# Designing an antibody Fv against Haemophilus influenzae HI_0487

A tryptophan on a helix near the N-terminus is the most distinctive residue of this site on HI_0487, an uncharacterized protein from Haemophilus influenzae. The rest of the site is mostly helical and mixes nonpolar side chains with charged ones. All structures and outcomes described here were computed, and none was measured in an experiment.

Target sequence: MRLFKQLERWKIRRQINQSIIDVIFRLRDRLAHYWQADVNTPQVDFMLLHIACSLGRIERGGCVSSLYSEMLEEMQSAVIFPQVLAIHQDLLKLMPFSIPEAEQTYFLANIHSLVLEQKQLKPLK

Starting Fv: VH: QVQLVQSGAEVKKPGASVKVSCKASGYTSTPRGMHWVRQAPGQGLEWMGYISMQRSKPKYNEKFKGKATMTSDTSASTAYMELSSLRSDDTAVYYCARGLGPFLGQLKYWGQGTTVTVSS VL: DIVMTQSPSTLSASVGDRVTITCKASQSGVFFPAWYQQKPGKAPKLLISDIFLEMSGVPSRFSGSGSGTEFTLTISSLQPDDFATYFCQQSRSGQATFGQGTKLEIK

This is the structural model for those sequences.
């Protein structure tokens, strides 16, 4: 699987650790089985890899600046934003440490893209 | 697969204007922002701005305010960039590009480029 | 405004060489440093996003690293297809800022 091979390469390079890899697969499982997403897509692979990069950066004490305010406002005003936020809040519970608000804006952007691609993701009842 | 197809090369005289089009195809979601990047002959890449196609709201690099006008036609999945009062130093290849996802500026998808030549 | 400064501007190397291109940002807090490859007459190709996130289909000999204001692109064993111009980029606050480019030439 491309996702696994890429994460292992980053672990070998010491860019992430095994704890982060474990979280990524728990996120993937949560998306697949609770939110009923198709997780066998390049878009989900990229989203999960992007989250892995973010977790590695945060663990090393780094943080990015938040999404540009006009883009953030556009995302927050979208009809789908309540669904995007619900998925985001659920996935945050699986994170290994506190995620800075600035980093969370990019998690939201990735989830926004997922909801657009896989229309109206719904939790398993 | 996302594809970006741009209008053909243009040869213009100084003082004229030109409008470059960029048609997006192959994505399944509502069109998102489009970036414009120029490259003068033998030079590097220079970001010109971004337009939100849904809101038709541009954000310009300050250097290009007054020179470039970015618009969109969401129903046609097409972005436009117009250059006014052309000068010889506007000669360049102009690319449209789309990010990895909405609101992301890493440019994964690129048009083929439109060469604009300004000569007397 | 953030300025991205690449070094070197031109690099001569042979097939099989290990090559490193450096990009410095003028300010800290640079977002999602990315690397692009461009061949003559072609649009740029995104190779690496978010410092070390390699795009699908990019050969494993390409790797990125860095922190703070300094970021690197490494090609571990040059192949003939790798001779091109390379650009770094940052996208803080939705603005894309490119480095001036590094031309990688055959020695």

Residues are numbered sequentially along each chain. At the start, light-chain CDR-L2 lay against target W10, F46, L49 and C53, while heavy-chain F103 in CDR-H3 nestled among target L67, M71, E74, M75, A109 and H112. Each step mutated the best design so far, called the reference, and its mutations were kept only if the prediction improved.

Step 1. Carrying heavy-chain Y50->I with light-chain F32->V and L53->G, the Fv was predicted to be a weaker binder than the reference. The isoleucine kept target M71 and added Y68, but the valine lost the phenylalanine's packing on target H50 and Y106. Glycine removed the leucine side chain from target W10, F46, L49 and C53, and the Fv shifted. Lost nonpolar packing was a plausible cause.

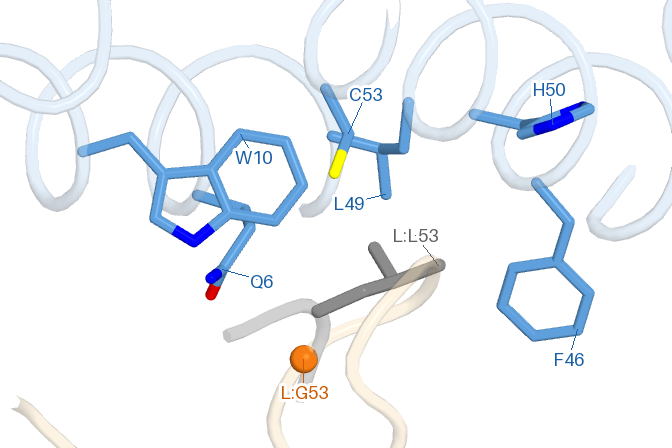
Light-chain L53->G beside target W10, F46, L49 and C53, with the old side chain in gray, the new residue in orange and target residues in blue. The close-ups each come from a single predicted structure, whose polar contacts are dashed; the text counts only contacts that most of the models share.

Step 2. The binder bearing light-chain F52->K and E54->L underperformed the reference by a wide predicted margin. The phenylalanine had rested on target W10, Q15 and C53, and the glutamate had formed salt bridges with target R9 and R13. The variant could not be placed reliably, so no new contacts were available to explain the result.

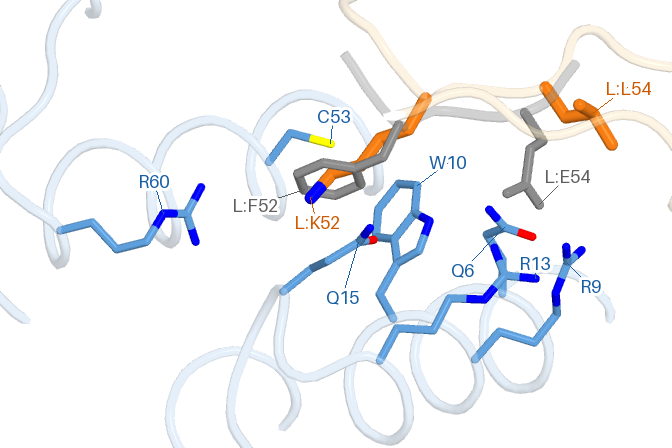
Light-chain F52->K and E54->L with target Q6, R9, W10, R13 and Q15.

Step 3. With heavy-chain K59->Y and light-chain D50->W, modelled binding dropped sharply. The lysine had lain against target Y68, while the aspartate had touched target C53 and paired with R57. No dependable binding mode emerged. A bulky indole in place of a small salt-bridging side chain may have been hard to accommodate.

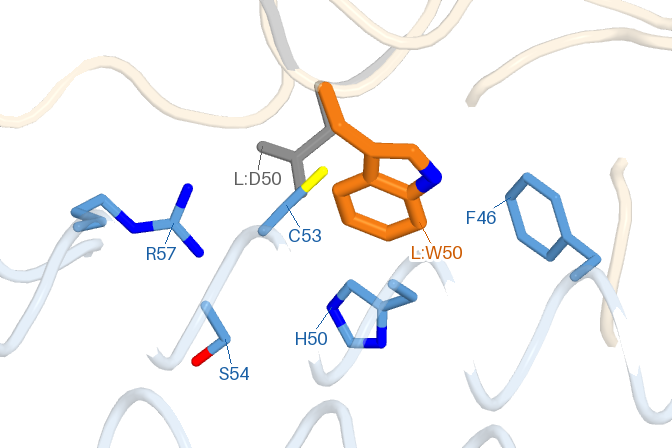
Light-chain D50->W near target F46, H50, C53 and R57.

Step 4. For the variant with heavy-chain R32->L and light-chain F52->V and S56->Q, predicted binding persisted about unchanged. The arginine and serine had only grazed the target, and their replacements did no more. The valine gave up packing on target W10, Q15 and C53, but the Fv adopted a different pose, which may have compensated.

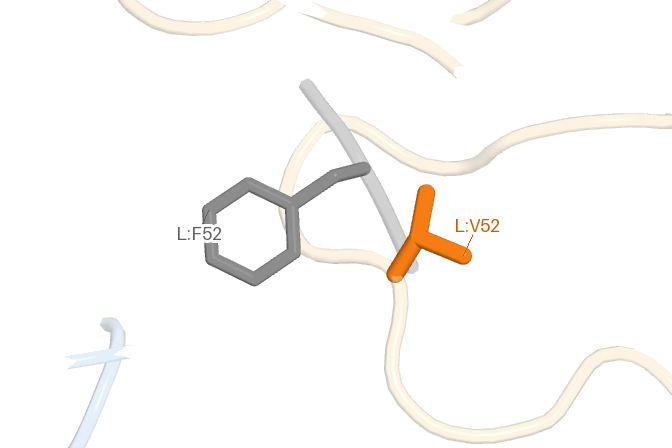
Light-chain F52->V, with the old binder superimposed on the new pose and no target residue near enough to draw.

Step 5. Carrying heavy-chain P102->V and light-chain L53->I, the Fv was predicted to bind much like the reference. Isoleucine preserved the leucine's contacts, as suits a nonpolar residue of equal size. The proline had touched target S113, whereas the valine, in a shifted pose, met target F46, H50, Y106 and N110. Heavy-chain F103 meanwhile left target M71, E74 and M75, so gains and losses perhaps cancelled.

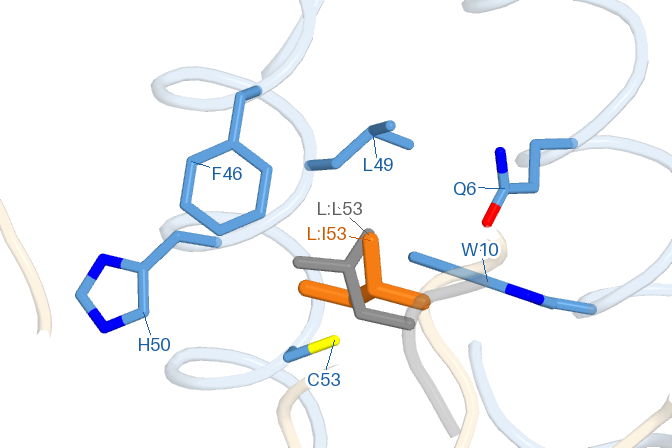
Light-chain L53->I among target W10, F46, L49 and C53.

Step 6. The binder bearing heavy-chain K59->Y, L100->N and L104->V underperformed the reference in the prediction. Tyrosine retained target Y68, but polar asparagine lost the leucine's contact with target F46, and valine traded target Y106 for M71. As the Fv shifted, heavy-chain F103 lost target M71, E74 and M75. The leucines may have helped seat CDR-H3 on the target's aromatic rings.

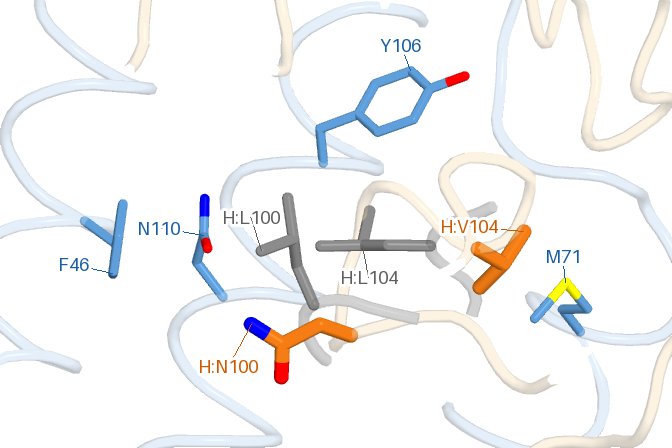
Heavy-chain L100->N and L104->V with target F46, M71, Y106 and N110.

Step 7. When heavy-chain S52->R and P102->V were tried with light-chain F52->S, computed binding fell. Arginine turned a hydrogen bond to target E74 into a salt bridge, while valine only brushed target S113 and L116. The new serine exchanged aromatic packing for hydrogen bonds to target Q6 and W10. The pose moved, and the polar gains apparently did not repay the lost packing.

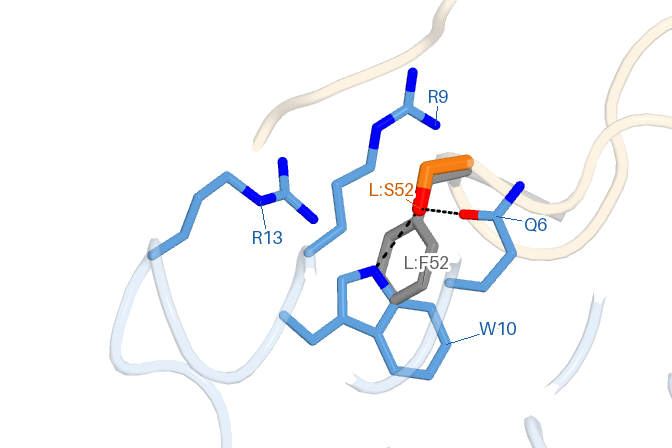
Light-chain F52->S near target Q6, R9, W10 and R13, with the old binder superimposed on the new pose.

Step 8. For the heavy-chain K57->E and light-chain F52->V variant, expected binding stayed about level. The lysine had made no lasting contact, and the glutamate came close to the like charge of target E73. The valine merely skimmed target Q6 and W10. In the shifted pose, heavy-chain W47 and Y50 reached target Y68, possibly offsetting these drawbacks.

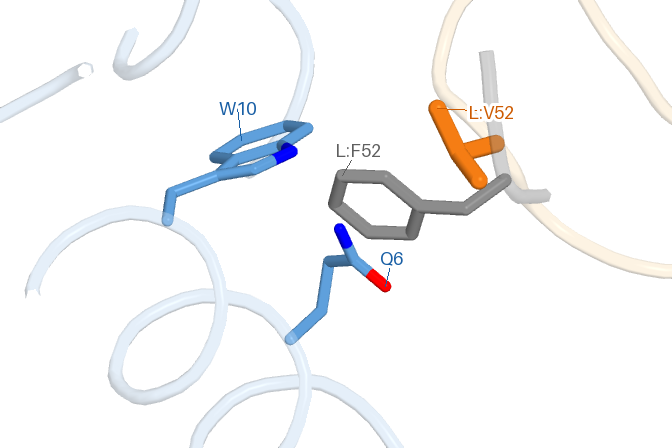
Light-chain F52->V near target Q6 and W10, with the old binder overlaid on the new pose.

Step 9. Carrying light-chain V30->Y, F52->K and L53->I, the Fv was predicted to be a stronger binder and became the reference. Tyrosine reached target R57, G62, C63 and V64, where valine had made no stable contact. Lysine kept the phenylalanine's packing partners and hydrogen-bonded to target Q15, despite the nearby positive charge of target R60. Isoleucine added target H50 to the leucine's contacts. Broader packing seemingly outweighed lost salt bridges to target R13 and R57, although no mutation could be credited alone.

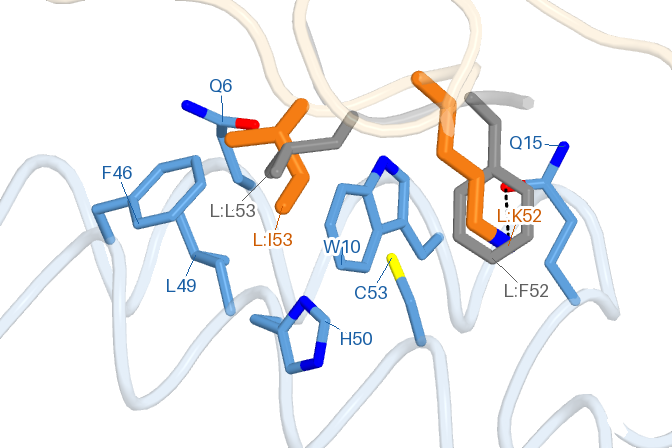
Light-chain F52->K and L53->I with target W10, Q15, F46, H50 and C53.

Step 10. The binder bearing light-chain F32->N, E54->L and M55->Q fell far below the new reference in the prediction. The phenylalanine had packed against target H50, V64 and Y106, the glutamate had paired with target R9, and the methionine backbone had bonded to target R2. With no reliable pose for the variant, the loss could not be apportioned.

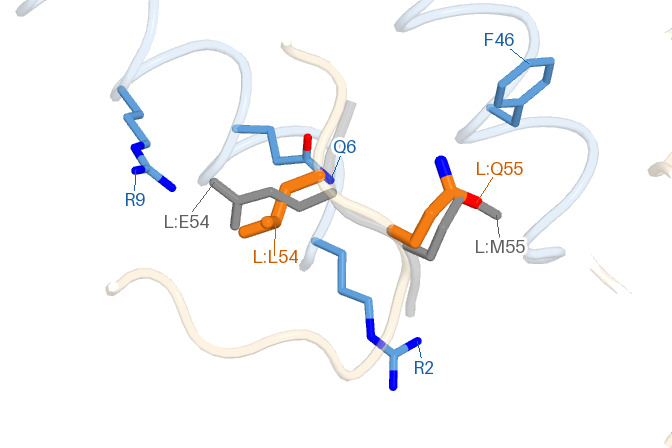
Light-chain E54->L and M55->Q near target R2, Q6, R9 and F46.

Step 11. With heavy-chain R55->E and light-chain Y30->I and E54->T, modelled binding dropped steeply. The arginine had contacted target E74 and S77, the tyrosine had covered target R57 and G62 through V64, and the light-chain glutamate had engaged target R2, Q6 and R9. Charge reversal beside target E74 may have caused repulsion, but the variant's placement was too uncertain to show it.

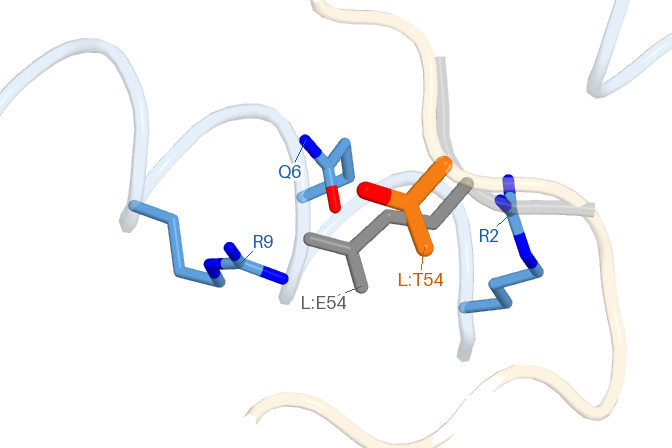
Light-chain E54->T beside target R2, Q6 and R9.

Step 12. For the heavy-chain S52->K, R55->N and L100->I variant, predicted binding deteriorated greatly. The serine had grazed target E74, the arginine had engaged target E74 and S77, and the leucine had rested on target F46. No trustworthy pose resulted, leaving the cause unresolved.

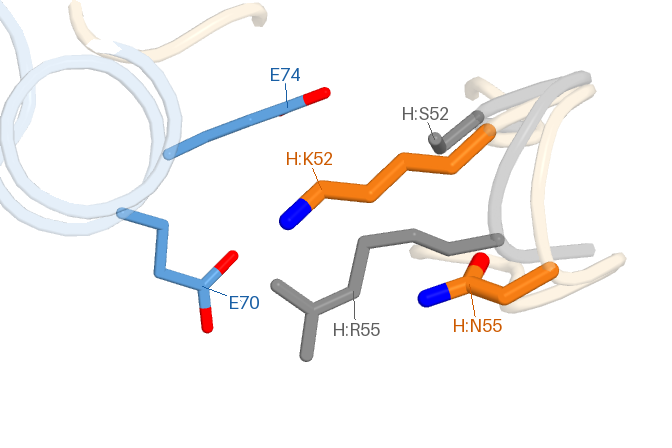
Heavy-chain S52->K and R55->N near target E70 and E74, with the old binder overlaid on the new pose.

Step 13. Carrying heavy-chain G101->I and P102->V, the Fv was expected to bind more strongly and became the reference. Glycine had scarcely reached target S113, whereas isoleucine packed against target F46, A109 and N110. Valine kept target H112, traded L116 for S113, and made a backbone hydrogen bond to that serine. Unlike proline, valine has a backbone NH available for bonding. It had appeared without net gain in steps 5 and 7, so the benefit may have come from the isoleucine or from the pair.

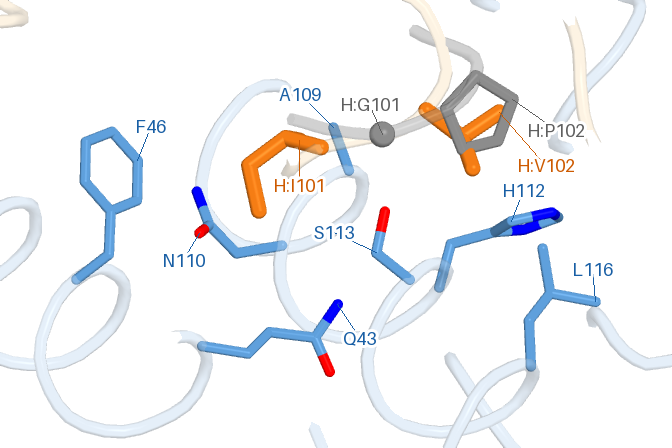
Heavy-chain G101->I and P102->V with target F46, A109, N110, H112 and S113.

Step 14. The binder bearing heavy-chain Q54->K with light-chain E54->L and S93->N outperformed the reference in the prediction and replaced it. The heavy-chain position made no steady contact before or after. Asparagine packed against target Y68, which serine had only brushed. Leucine kept a backbone hydrogen bond to target Q6 but lost the salt bridge to target R9, which now bonded to the backbone of light-chain S60. That salt bridge was evidently dispensable here, so its removal was not a sufficient explanation for steps 2, 10 and 11.

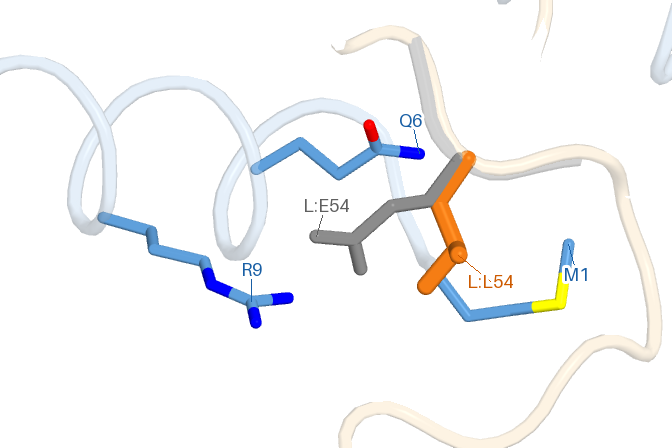
Light-chain E54->L beside target M1, Q6 and R9.

Step 15. When heavy-chain R32->Y was tried with light-chain F31->N and F32->N, computed binding declined. Tyrosine kept target L116 and gained H112, but gave up the arginine's salt bridge to target E117. Light-chain N31 added a hydrogen bond to target Y106, while light-chain N32 lost the ring's packing on target H50, V64 and Y106. Either loss could have mattered.

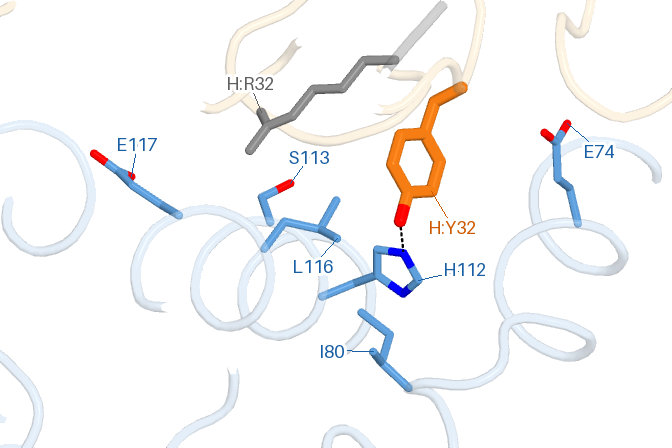
Heavy-chain R32->Y near target E74, H112, L116 and E117.

Step 16. For the heavy-chain S52->R and light-chain F31->D variant, predicted binding remained about the same. Arginine replaced a hydrogen bond to target E74 with salt bridges to target E70 and E74, and the light-chain position stayed unengaged. Heavy-chain R32 switched from target E117 to E74. Surface ion pairs must compete with water, which may explain why adding them brought no clear gain.

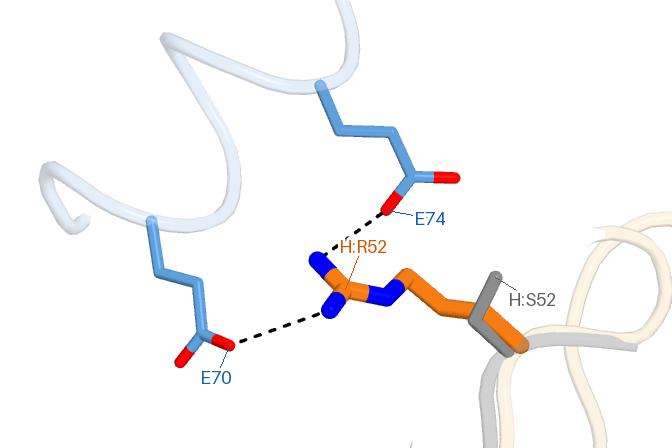
Heavy-chain S52->R with target E70 and E74.

Step 17. Carrying light-chain F31->D and M55->Q, the Fv was predicted to be a weaker binder than the reference. Aspartate gained a hydrogen bond to target Y106, and the glutamine backbone bonded to target R2. However, target F46 lost both the methionine and light-chain S49. Since the aspartate had been tolerated in step 16, the polar replacement of methionine was the likelier cause.

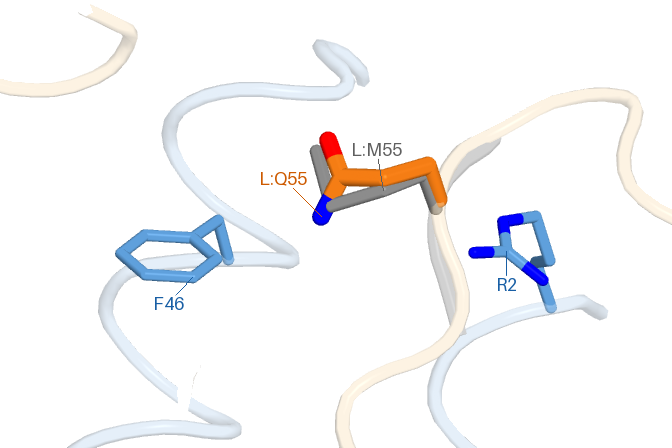
Light-chain M55->Q near target R2 and F46.

Step 18. The binder bearing heavy-chain S29->F and R55->S with light-chain N93->K performed like the reference in the prediction. Despite its bulk, phenylalanine still only grazed target L116 and K119, and lysine retained target Y68. Heavy-chain positions 52 and 55 lost target E74, perhaps balanced by heavy-chain T28 and P31 reaching target E117 and L116, respectively.

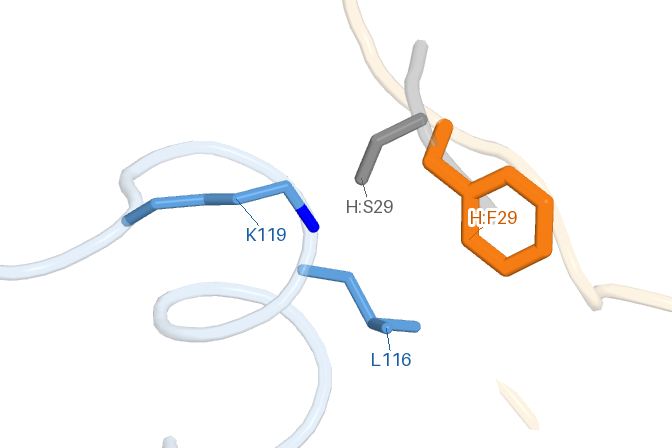
Heavy-chain S29->F beside target L116 and K119.

Step 19. With heavy-chain S29->D and R55->N and light-chain L54->T, modelled binding fell. Threonine preserved the backbone bond to target Q6, but neither new heavy-chain residue held a contact, so the arginine's packing on target E74 disappeared. Heavy-chain R32 also lost target L116 and E117, and heavy-chain V102 lost target H112. These indirect losses may explain the difference from step 18, which removed the same arginine.

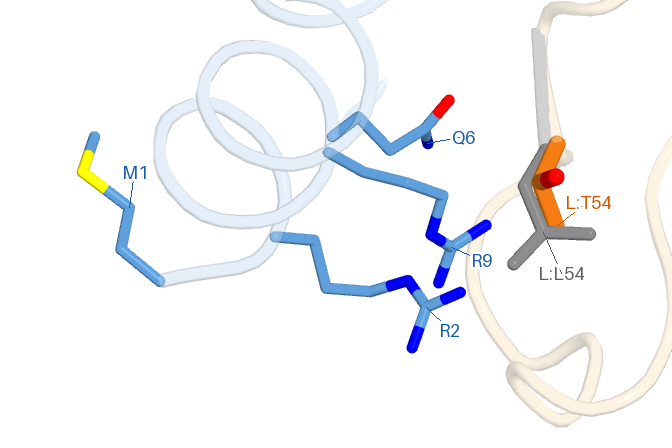
Light-chain L54->T with target M1, R2, Q6 and R9.

The best design overall came from step 14. It carried heavy-chain Q54->K, G101->I and P102->V with light-chain V30->Y, F52->K, L53->I, E54->L and S93->N. It was predicted to bind far better than the starting Fv, and its interface was modelled with confidence.

Final Fv: VH: QVQLVQSGAEVKKPGASVKVSCKASGYTSTPRGMHWVRQAPGQGLEWMGYISMKRSKPKYNEKFKGKATMTSDTSASTAYMELSSLRSDDTAVYYCARGLIVFLGQLKYWGQGTTVTVSS VL: DIVMTQSPSTLSASVGDRVTITCKASQSGYFFPAWYQQKPGKAPKLLISDIKILMSGVPSRFSGSGSGTEFTLTISSLQPDDFATYFCQQSRNGQATFGQGTKLEIK

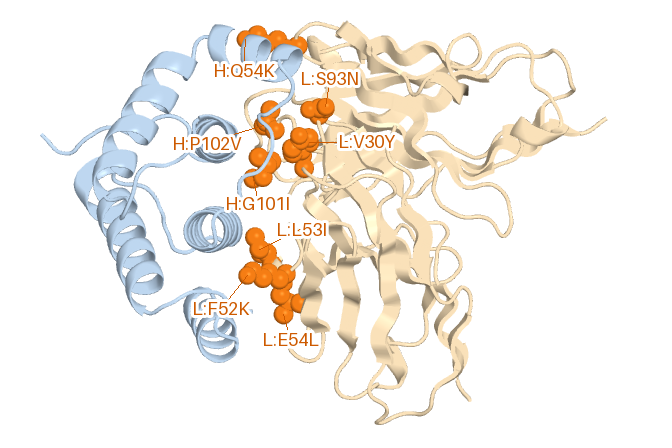
The final complex, with the target in pale blue, the binder in pale orange and side chains that differ from the start as orange spheres.

For this target, the predictions favored broad nonpolar packing shared between CDR-H3 and CDR-L2. Aliphatic heavy-chain L100 and I101 covered target F46, heavy-chain V102 and L104 met target H112 and Y106, and aromatic heavy-chain F103 lay among target L67, M71 and M75. Light-chain position 53 suited a branched hydrophobe against target W10, F46 and L49, supported by light-chain M55 on target F46. Light-chain position 52 suited a side chain long enough to reach target W10 and Q15, and light-chain position 32 an aromatic ring against target H50 and Y106.

Polar contacts completed the favored interface: heavy-chain R32 paired with target E117, heavy-chain S52 bonded to target E74, and light-chain backbone groups met target Q6 and R9. Because mutations came in groups, all single-position preferences remain inferences. The predictions disfavored combinations containing glycine at light-chain 53, tryptophan at light-chain 50, an acid at heavy-chain 55, small residues at light-chain 32, or polar replacements at light-chain 55 and heavy-chain 100. In general, they favored preserving and extending packing over exchanging it for hydrogen bonds or salt bridges.